# Designing a minibinder against a Nocardia DUF1508 protein

An exposed β-strand poses two chemical problems at once: its backbone needs hydrogen-bond partners in the correct register, and its side chains need compatible neighbours on both faces of the sheet. On this target, a DUF1508 domain-containing protein from Nocardia, the site centred on such a strand, where positive and negative charges lay among small and hydrophobic residues.

Target sequence: MADHTRAKSGGRPYGPIRPEDATGGWELAGCPEEWWLIRNFGELDARIKATTPTTCSWWVGRSDGSLVREASVRSVDDAKAAAEAFVQNPNS

Starting binder, 73 residues: SRAERFARRARRFFKERGYEEREEYGGALVKDGVVVVVEVKSPRVVSVSVLFEDGLWERTEWRSLEDFLAFYA

Backbone model:
């Protein structure tokens, strides 16, 4: 069986998240098979997780675990920017 | 319940903006390829999920109609 390159972003097995994405106050969680990012903004917690091989989502919730907003995006940089912007102005 | 009344008012909000309810999709609301689903998650919590034409999506949860309207207005 010929080898298939499943992802072009450095051999990620699932989604676009890599250990080097844990910058700018974002921390790495998970394991080599499935990384995700976390960041605390005081009363709000944020997470970025893979949703498909090429997309991820950002999730913002309260300390009790309740969802405020979650949305999918096409890159980790977009997920970080969206979560950070949302926390600064949750009404938009 | 309170959430059921909220859900009905939220669905009306989307209908007023041109979304059409599709019974074949469990009452999902559709406009220009965008699909909105309003669900009661508990007696006091309503979830709103939006699926965009390009396959991206978002989801929010609400306990207050006032907050929902402020977000979407």
């Amino acid at each position: 069986m010929a080898d298939h390159t499943r992802a072009k972003s450095g051999g990620r097995p699932y989604g676009p998240i890599r250990p080097e994405d844990a910058t700018g106050g974002w921390e790495l969680a998970g394991c080599p098979e499935e990384w995700w990012l976390i960041r605390n903004f005081g009363e709000l917690d944020a997470r970025i997780k893979a949703t498909t091989p090429t997309t991820c989502s950002w999730w913002v919730g309260r300390s009790d675990g309740s969802l405020v907003r979650e949305a999918s995006v096409r890159s980790v940089d977009d997920a970080k920017a969206a979560a950070e912007a949302f926390v600064q102005n949750p009404n938009s | 319940s309170r959430a059921e009344r909220f859900a009905r008012r939220a669905r009306r909000f989307f209908k007023e903006r041109g979304y059409e309810e599709r019974e074949e999709y469990g009452g999902a609301l559709v406009k220009d390829g965008v699909v909105v689903v309003v669900e009661v998650k508990s007696p006091r919590v309503v979830s709103v999920s939006v699926l965009f034409e390009d396959g991206l999506w978002e989801r929010t949860e609400w306990r207050s109609l006032e907050d929902f309207l402020a977000f979407y207005a």

In the starting model, the binder's fifth strand paired with the target's backbone at Glu70 and Ser72, while the preceding loop and the second helix made further contacts. All structures and outcomes here were computed, so they are a model's estimates of binding and were not measured. Each trial mutated the working design, meaning the highest-ranked binder up to that point.

## 1. Tryptophan 62 to phenylalanine

The binder's Trp62, in the fifth strand, had no stable contact with the target. With phenylalanine in its place, the modelled interface improved greatly, and the variant became the working design.

Phe62 made no stable contact either. Nearby, however, the binder's Glu58 now packed against target Arg69, and the binder's Thr60 exchanged packing for a hydrogen bond to that arginine. The smaller ring may have acted indirectly, letting the strand settle more favourably.

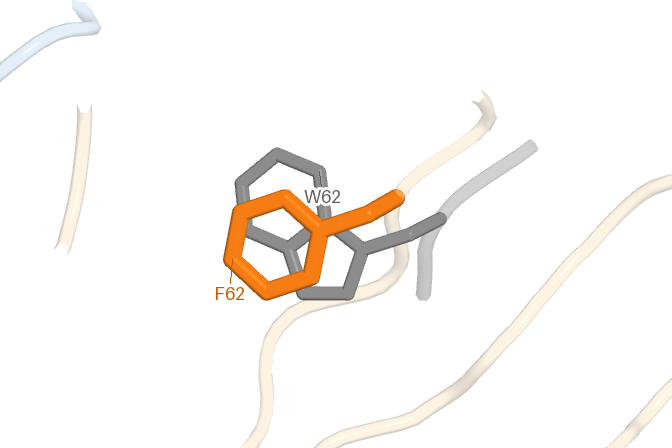
Tryptophan 62 to phenylalanine, with the old side chain gray and the new one orange; target residues, blue in these close-ups, are too distant to appear here. Each close-up shows one of several predicted models, with close polar atoms joined by dashes; only those that persist from model to model count as bonds in the text.

## 2. Arginine 59 to proline

In the middle of the pairing strand, binder Arg59 lay against target Leu67 and Glu70, forming both a backbone hydrogen bond and a salt bridge with the latter. Predicted affinity decreased sharply with proline, and the mutation was dropped.

The model could no longer place the binder reliably. Proline lacks an amide hydrogen, restricts the backbone and carries no charge, so it probably disrupted strand pairing as well as the salt bridge.

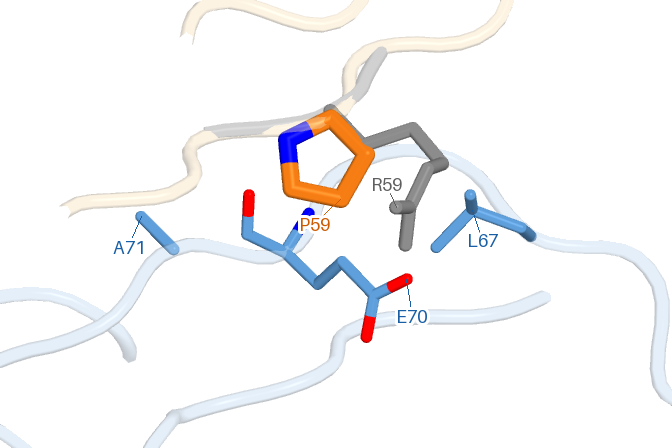
Arginine 59 to proline, overlaid on the earlier design's pose beside target Leu67, Glu70 and Ala71.

## 3. Aspartate 67 to serine

Asp67 sat in the binder's second helix without any lasting target contact. Serine was predicted to be harmless but offered no gain, so aspartate stayed. The new residue did not engage the target either, suggesting that this charge mattered little to the interface.

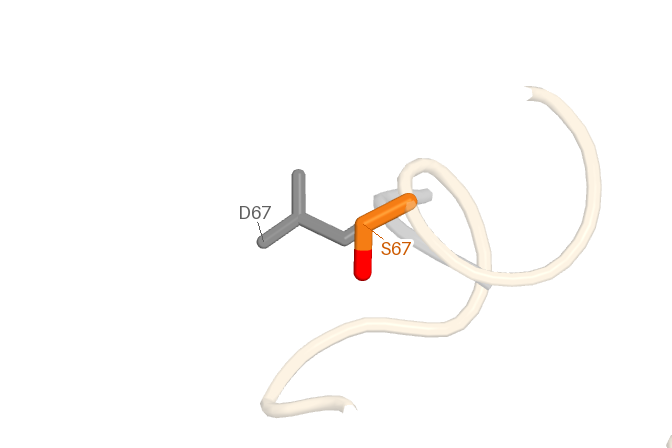
Aspartate 67 to serine, with no target residue near enough to draw.

## 4. Glutamate 61 to alanine and leucine 65 to isoleucine

The binder's strand residue Glu61 rested on target Leu67 and shared a backbone hydrogen bond with target Val68. Its helix residue Leu65 had no steady partner on the target. The double mutant ranked about level with the working design and was not adopted.

Ala61 preserved both interactions, and Ile65 added none. Apparently neither interaction at position 61 required the carboxylate.

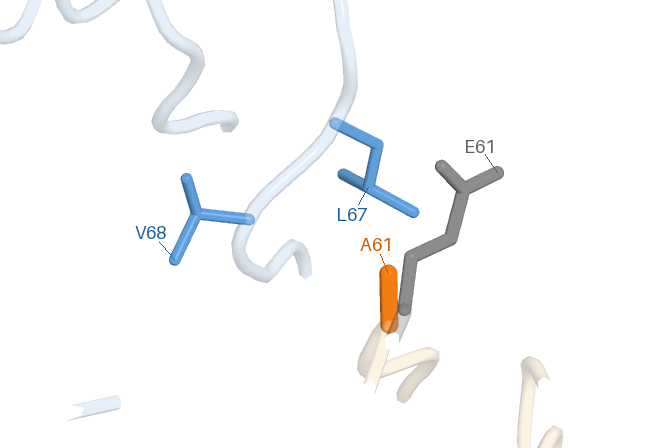
Glutamate 61 to alanine, next to target Leu67 and Val68.

## 5. Valine 37 to alanine and phenylalanine 52 to tyrosine

Val37 and Phe52 belonged to the binder's third and fourth strands, and neither touched the target consistently. Predicted affinity was essentially unchanged, and the working design stood. The replacements also stayed out of the interface, which may explain why a smaller side chain and an added hydroxyl were tolerated together.

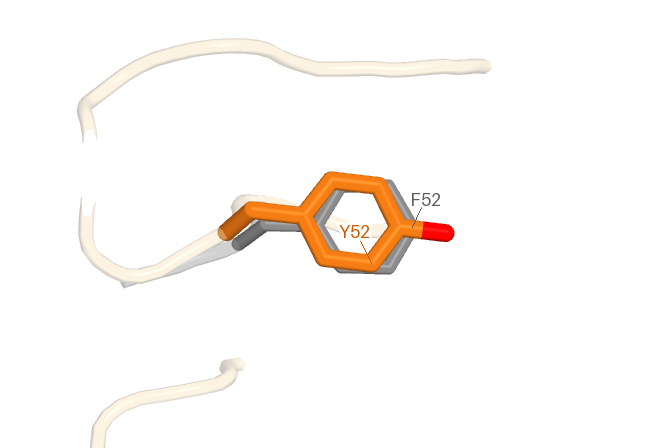
Phenylalanine 52 to tyrosine, with the target out of drawing range.

## 6. Arginine 63 to glutamate

From the loop after the pairing strand, binder Arg63 hydrogen-bonded to target Ser66 and packed against target Arg62 despite their like charges. The modelled interaction got weaker with glutamate, so arginine was retained.

An opposite charge might have seemed a natural match for target Arg62, but Glu63 formed no persistent contact. Arginines can stack through their flat guanidinium groups, and the shorter glutamate may have given up such packing without gaining a salt bridge.

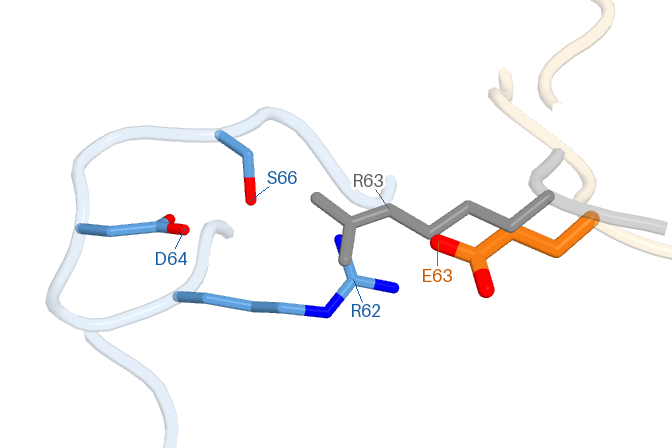
Arginine 63 to glutamate, with target Arg62, Asp64 and Ser66.

## 7. Aspartate 54 to glutamate and glutamate 58 to glutamine

The binder's loop residue Asp54 held target Arg74 through a salt bridge and a backbone hydrogen bond. Its strand residue Glu58 packed against target Arg69 and Ala71 and formed a salt bridge with that arginine. The pair of mutations was predicted to be very harmful and was discarded.

No dependable binding pose emerged. Neutralising position 58 would remove one salt bridge, and lengthening position 54 could misalign another, but their effects could not be separated.

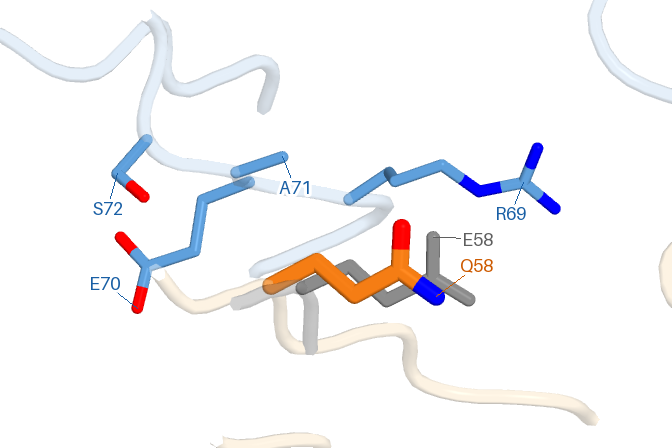
Glutamate 58 to glutamine, with target Arg69, Glu70, Ala71 and Ser72.

## 8. Glutamate 58 to aspartate and phenylalanine 71 to glutamate

Both binder residues met target Arg69: Glu58 by charge and packing, and Phe71 by packing from the second helix. The modelled interface deteriorated markedly, and neither mutation was kept.

Asp58 retained the contacts that glutamate had made, and Glu71 replaced packing with another salt bridge to target Arg69. Elsewhere, binder Asp54 lost its backbone hydrogen bond to target Arg74. The shorter acid may have pulled the strand out of position, or a second carboxylate may have been a poor substitute for nonpolar cover.

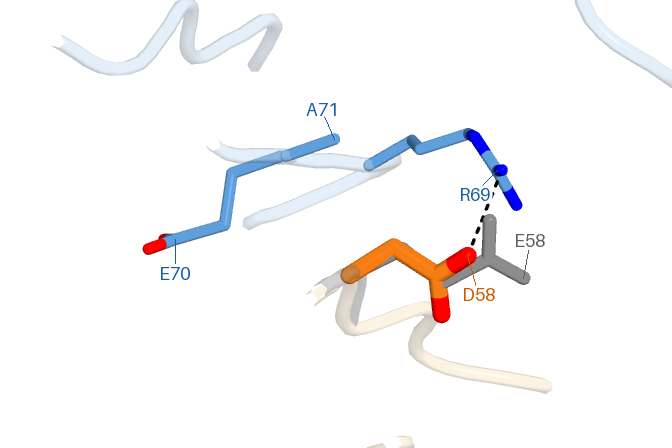
Glutamate 58 to aspartate, beside target Arg69, Glu70 and Ala71.

## 9. Arginine 59 to tryptophan and alanine 70 to leucine

Binder Arg59 supplied the salt bridge to target Glu70, whereas Ala70, in the binder's second helix, only grazed target Asn91. The variant ranked far lower and was set aside.

Its position on the target became uncertain. Loss of the charge pair was a plausible cause, although either bulky replacement could also have crowded the interface.

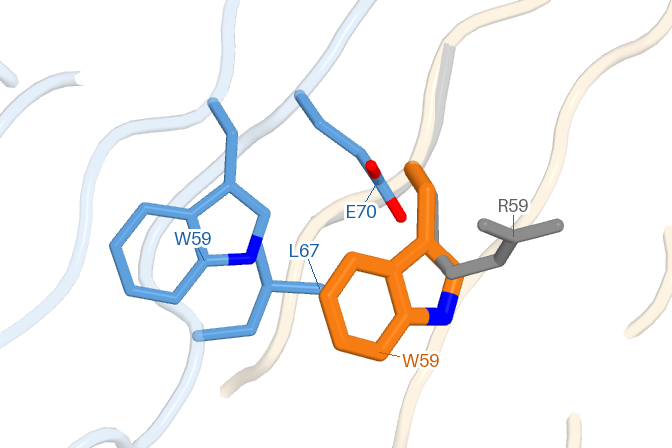
Arginine 59 to tryptophan, superposed on the earlier design's pose, with target Trp59, Leu67 and Glu70.

## 10. Tryptophan 57 to arginine and alanine 70 to glutamate

Trp57, in the binder's pairing strand, lay across target Ser57, Glu70, Ala71 and Ser72 and made backbone hydrogen bonds to the last of these. Binder Ala70 just brushed target Asn91. The modelled interaction got much weaker, and the working design was unchanged.

Arg57 kept the hydrogen bonds but lost all of that packing, while the binder's new Glu70 remained marginal. This suggested that backbone pairing needed support from the broad indole ring, though the helix mutation may have contributed.

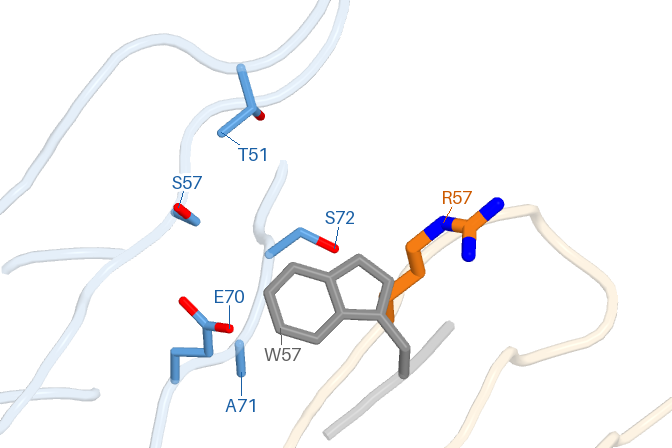
Tryptophan 57 to arginine, among target Thr51, Ser57, Glu70, Ala71 and Ser72.

## 11. Tryptophan 57 to leucine and threonine 60 to alanine

Binder Trp57 covered the patch around target Ser72, and Thr60, further along the same binder strand, hydrogen-bonded to target Arg69. Predicted affinity decreased steeply, so both original residues stayed.

The model found no convincing arrangement for the complex. Leucine offers less surface than tryptophan, and alanine lacks threonine's hydroxyl; either loss, or both, could have been responsible.

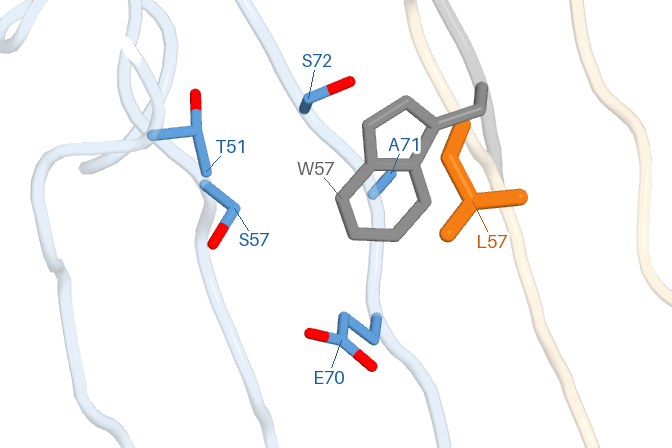
Tryptophan 57 to leucine, with target Thr51, Ser57, Glu70, Ala71 and Ser72.

## 12. Glutamate 58 to lysine

This mutation reversed the charge of the binder residue that paired with target Arg69 and touched target Ala71. It was predicted to be severely harmful and was not carried forward.

The binder had no well-defined placement afterwards. Lysine probably turned attraction to the arginine into repulsion, and here no second mutation complicated the comparison.

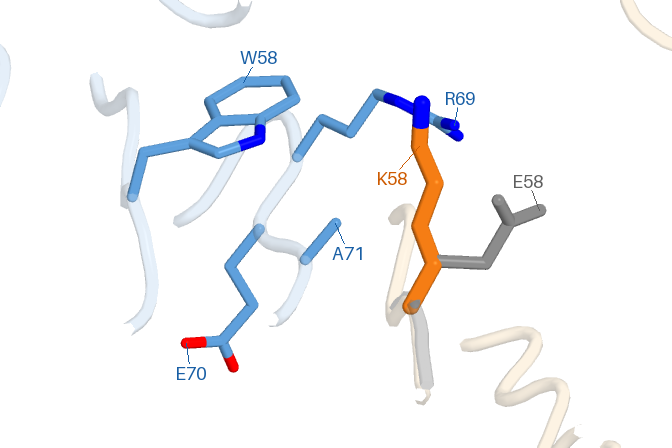
Glutamate 58 to lysine, placed on the earlier design's pose near target Trp58, Arg69, Glu70 and Ala71.

## 13. Arginine 5 to glutamate and glutamate 61 to tyrosine

Arg5, in the binder's first helix, made no regular target contact, while its Glu61 met target Leu67 and Val68. With both mutations, the modelled interface deteriorated substantially, and the variant was rejected.

Tyr61 nevertheless kept the backbone bond, packed against target Leu67, Val68 and Glu70, and hydrogen-bonded to that glutamate. Binder Arg59, however, lost its packing on target Leu67. The ring may have displaced this neighbour, or the charge reversal at position 5 may have unsettled the binder's fold.

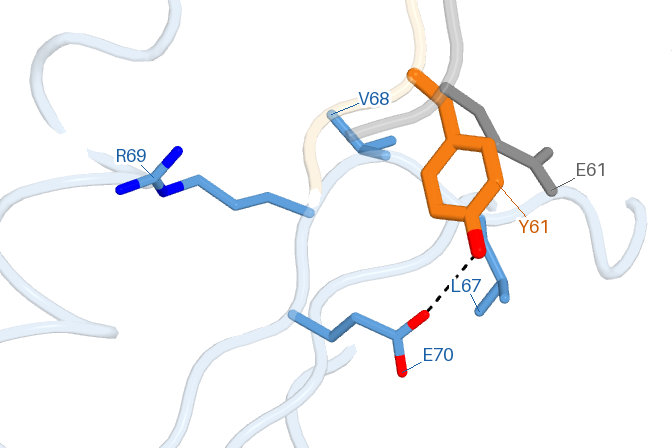
Glutamate 61 to tyrosine, alongside target Leu67, Val68, Arg69 and Glu70.

## 14. Arginine 59 to methionine

Binder Arg59, which leaned on target Leu67 and paired with target Glu70, was exchanged for a flexible, uncharged residue. The design ranked much lower, and arginine remained.

No reliable pose was obtained. Because methionine can still form backbone hydrogen bonds and nonpolar contacts, the result pointed to arginine's charged tip, which the proline and tryptophan variants had also lacked.

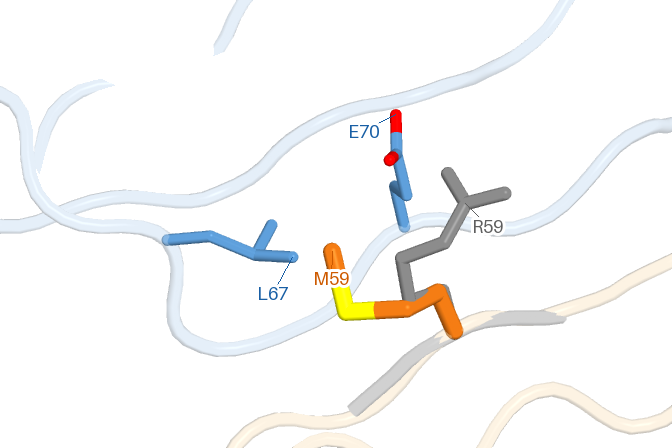
Arginine 59 to methionine, overlaid on the earlier design's pose with target Leu67 and Glu70.

## 15. Leucine 69 to valine and phenylalanine 71 to methionine

In the binder's second helix, Leu69 had no sustained target contact, and Phe71 rested against target Arg69. Predicted affinity increased, and both mutations entered the working design.

Met71 still packed against the arginine, and Val69 stayed out of the interface. Flexible methionine may have fitted better, or valine may have adjusted how the helix sat. The contacts alone did not explain the gain.

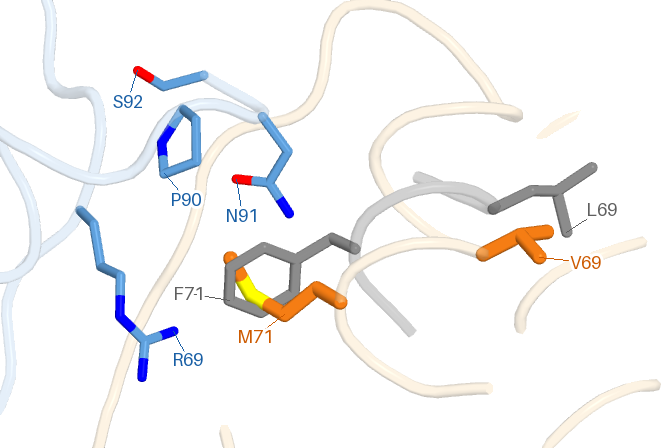
Phenylalanine 71 to methionine and leucine 69 to valine, with target Arg69, Pro90, Asn91 and Ser92.

## 16. Glycine 55 to glutamine and arginine 63 to glutamine

Gly55, at the start of the binder's pairing strand, made only glancing contact with target Ser72, while binder Arg63 lay against target Arg62. The modelled interaction got far weaker, and both mutations were dropped.

The complex could not be modelled with confidence. Glycine may have permitted a backbone shape unfavourable for glutamine, and removing Arg63 may have cost useful packing, as suspected in trial 6.

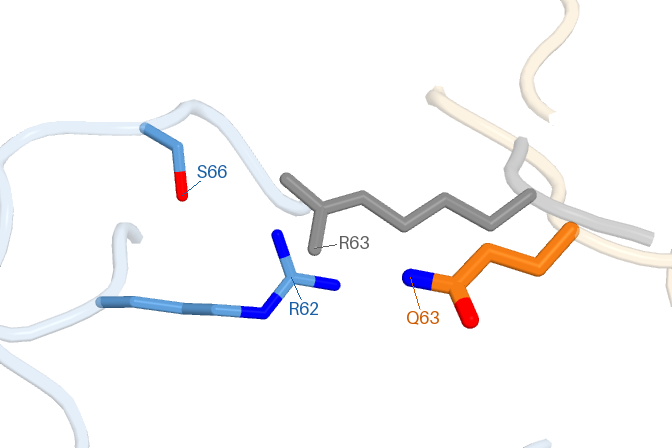
Arginine 63 to glutamine, near target Arg62 and Ser66.

## 17. Glutamate 61 to alanine

Binder Glu61, still touching target Leu67 and backbone-bonded to target Val68, was this time mutated alone. Predicted affinity stayed about the same, and the working design kept glutamate. Alanine again maintained both contacts, supporting the inference from trial 4 that the acid was dispensable.

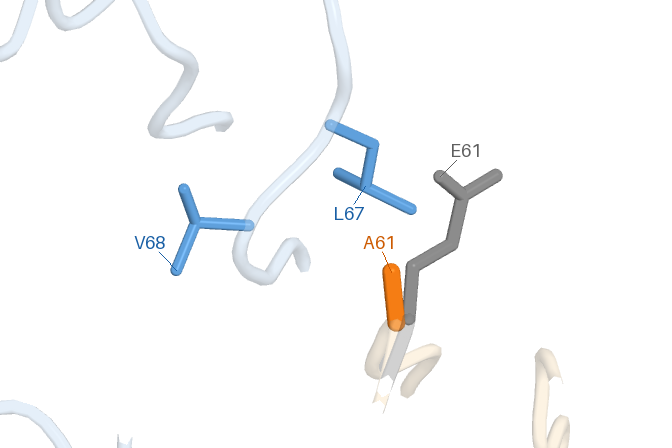
Glutamate 61 to alanine, with target Leu67 and Val68.

## The final design

The best design overall came from trial 15 and ranked far higher than the start, with a confidently predicted interface. It carried tryptophan 62 to phenylalanine, leucine 69 to valine and phenylalanine 71 to methionine.

Final sequence: SRAERFARRARRFFKERGYEEREEYGGALVKDGVVVVVEVKSPRVVSVSVLFEDGLWERTEFRSLEDFVAMYA

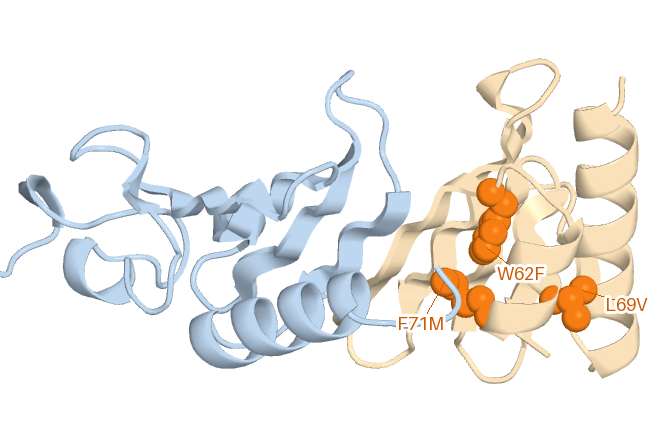
The final complex, with the target pale blue, the binder pale orange and the side chains that differ from the start as orange spheres.

## What the target wanted from a binder

The predictions favoured a binder strand paired with the target's backbone at Val68, Glu70 and Ser72. Binder positions 57 to 59 appeared to carry the interface: a broad aromatic ring at 57 over target Ser57 and Ser72, glutamate at 58 facing target Arg69, and arginine at 59 facing target Glu70.

Around them, the favoured binder kept Asp54 and Leu56 against target Arg74, Thr60 and a nonpolar residue at 71 against target Arg69, and Arg63 against target Arg62. Of these supporting positions, only 63 was tested alone. Binder position 61 accepted glutamate or alanine, and position 62 did much better with phenylalanine than tryptophan despite having no steady target contact.

The predictions argued against proline or other uncharged residues at binder position 59, and against charge reversal at 58 or 63. Less certainly, because the mutations came in pairs, they disfavoured replacing the binder's Gly55 or Trp57, shortening or neutralising its Glu58, and placing tyrosine at 61 or an acid at 71. Variants that gained a salt bridge or hydrogen bond while losing existing contacts could still rank far lower.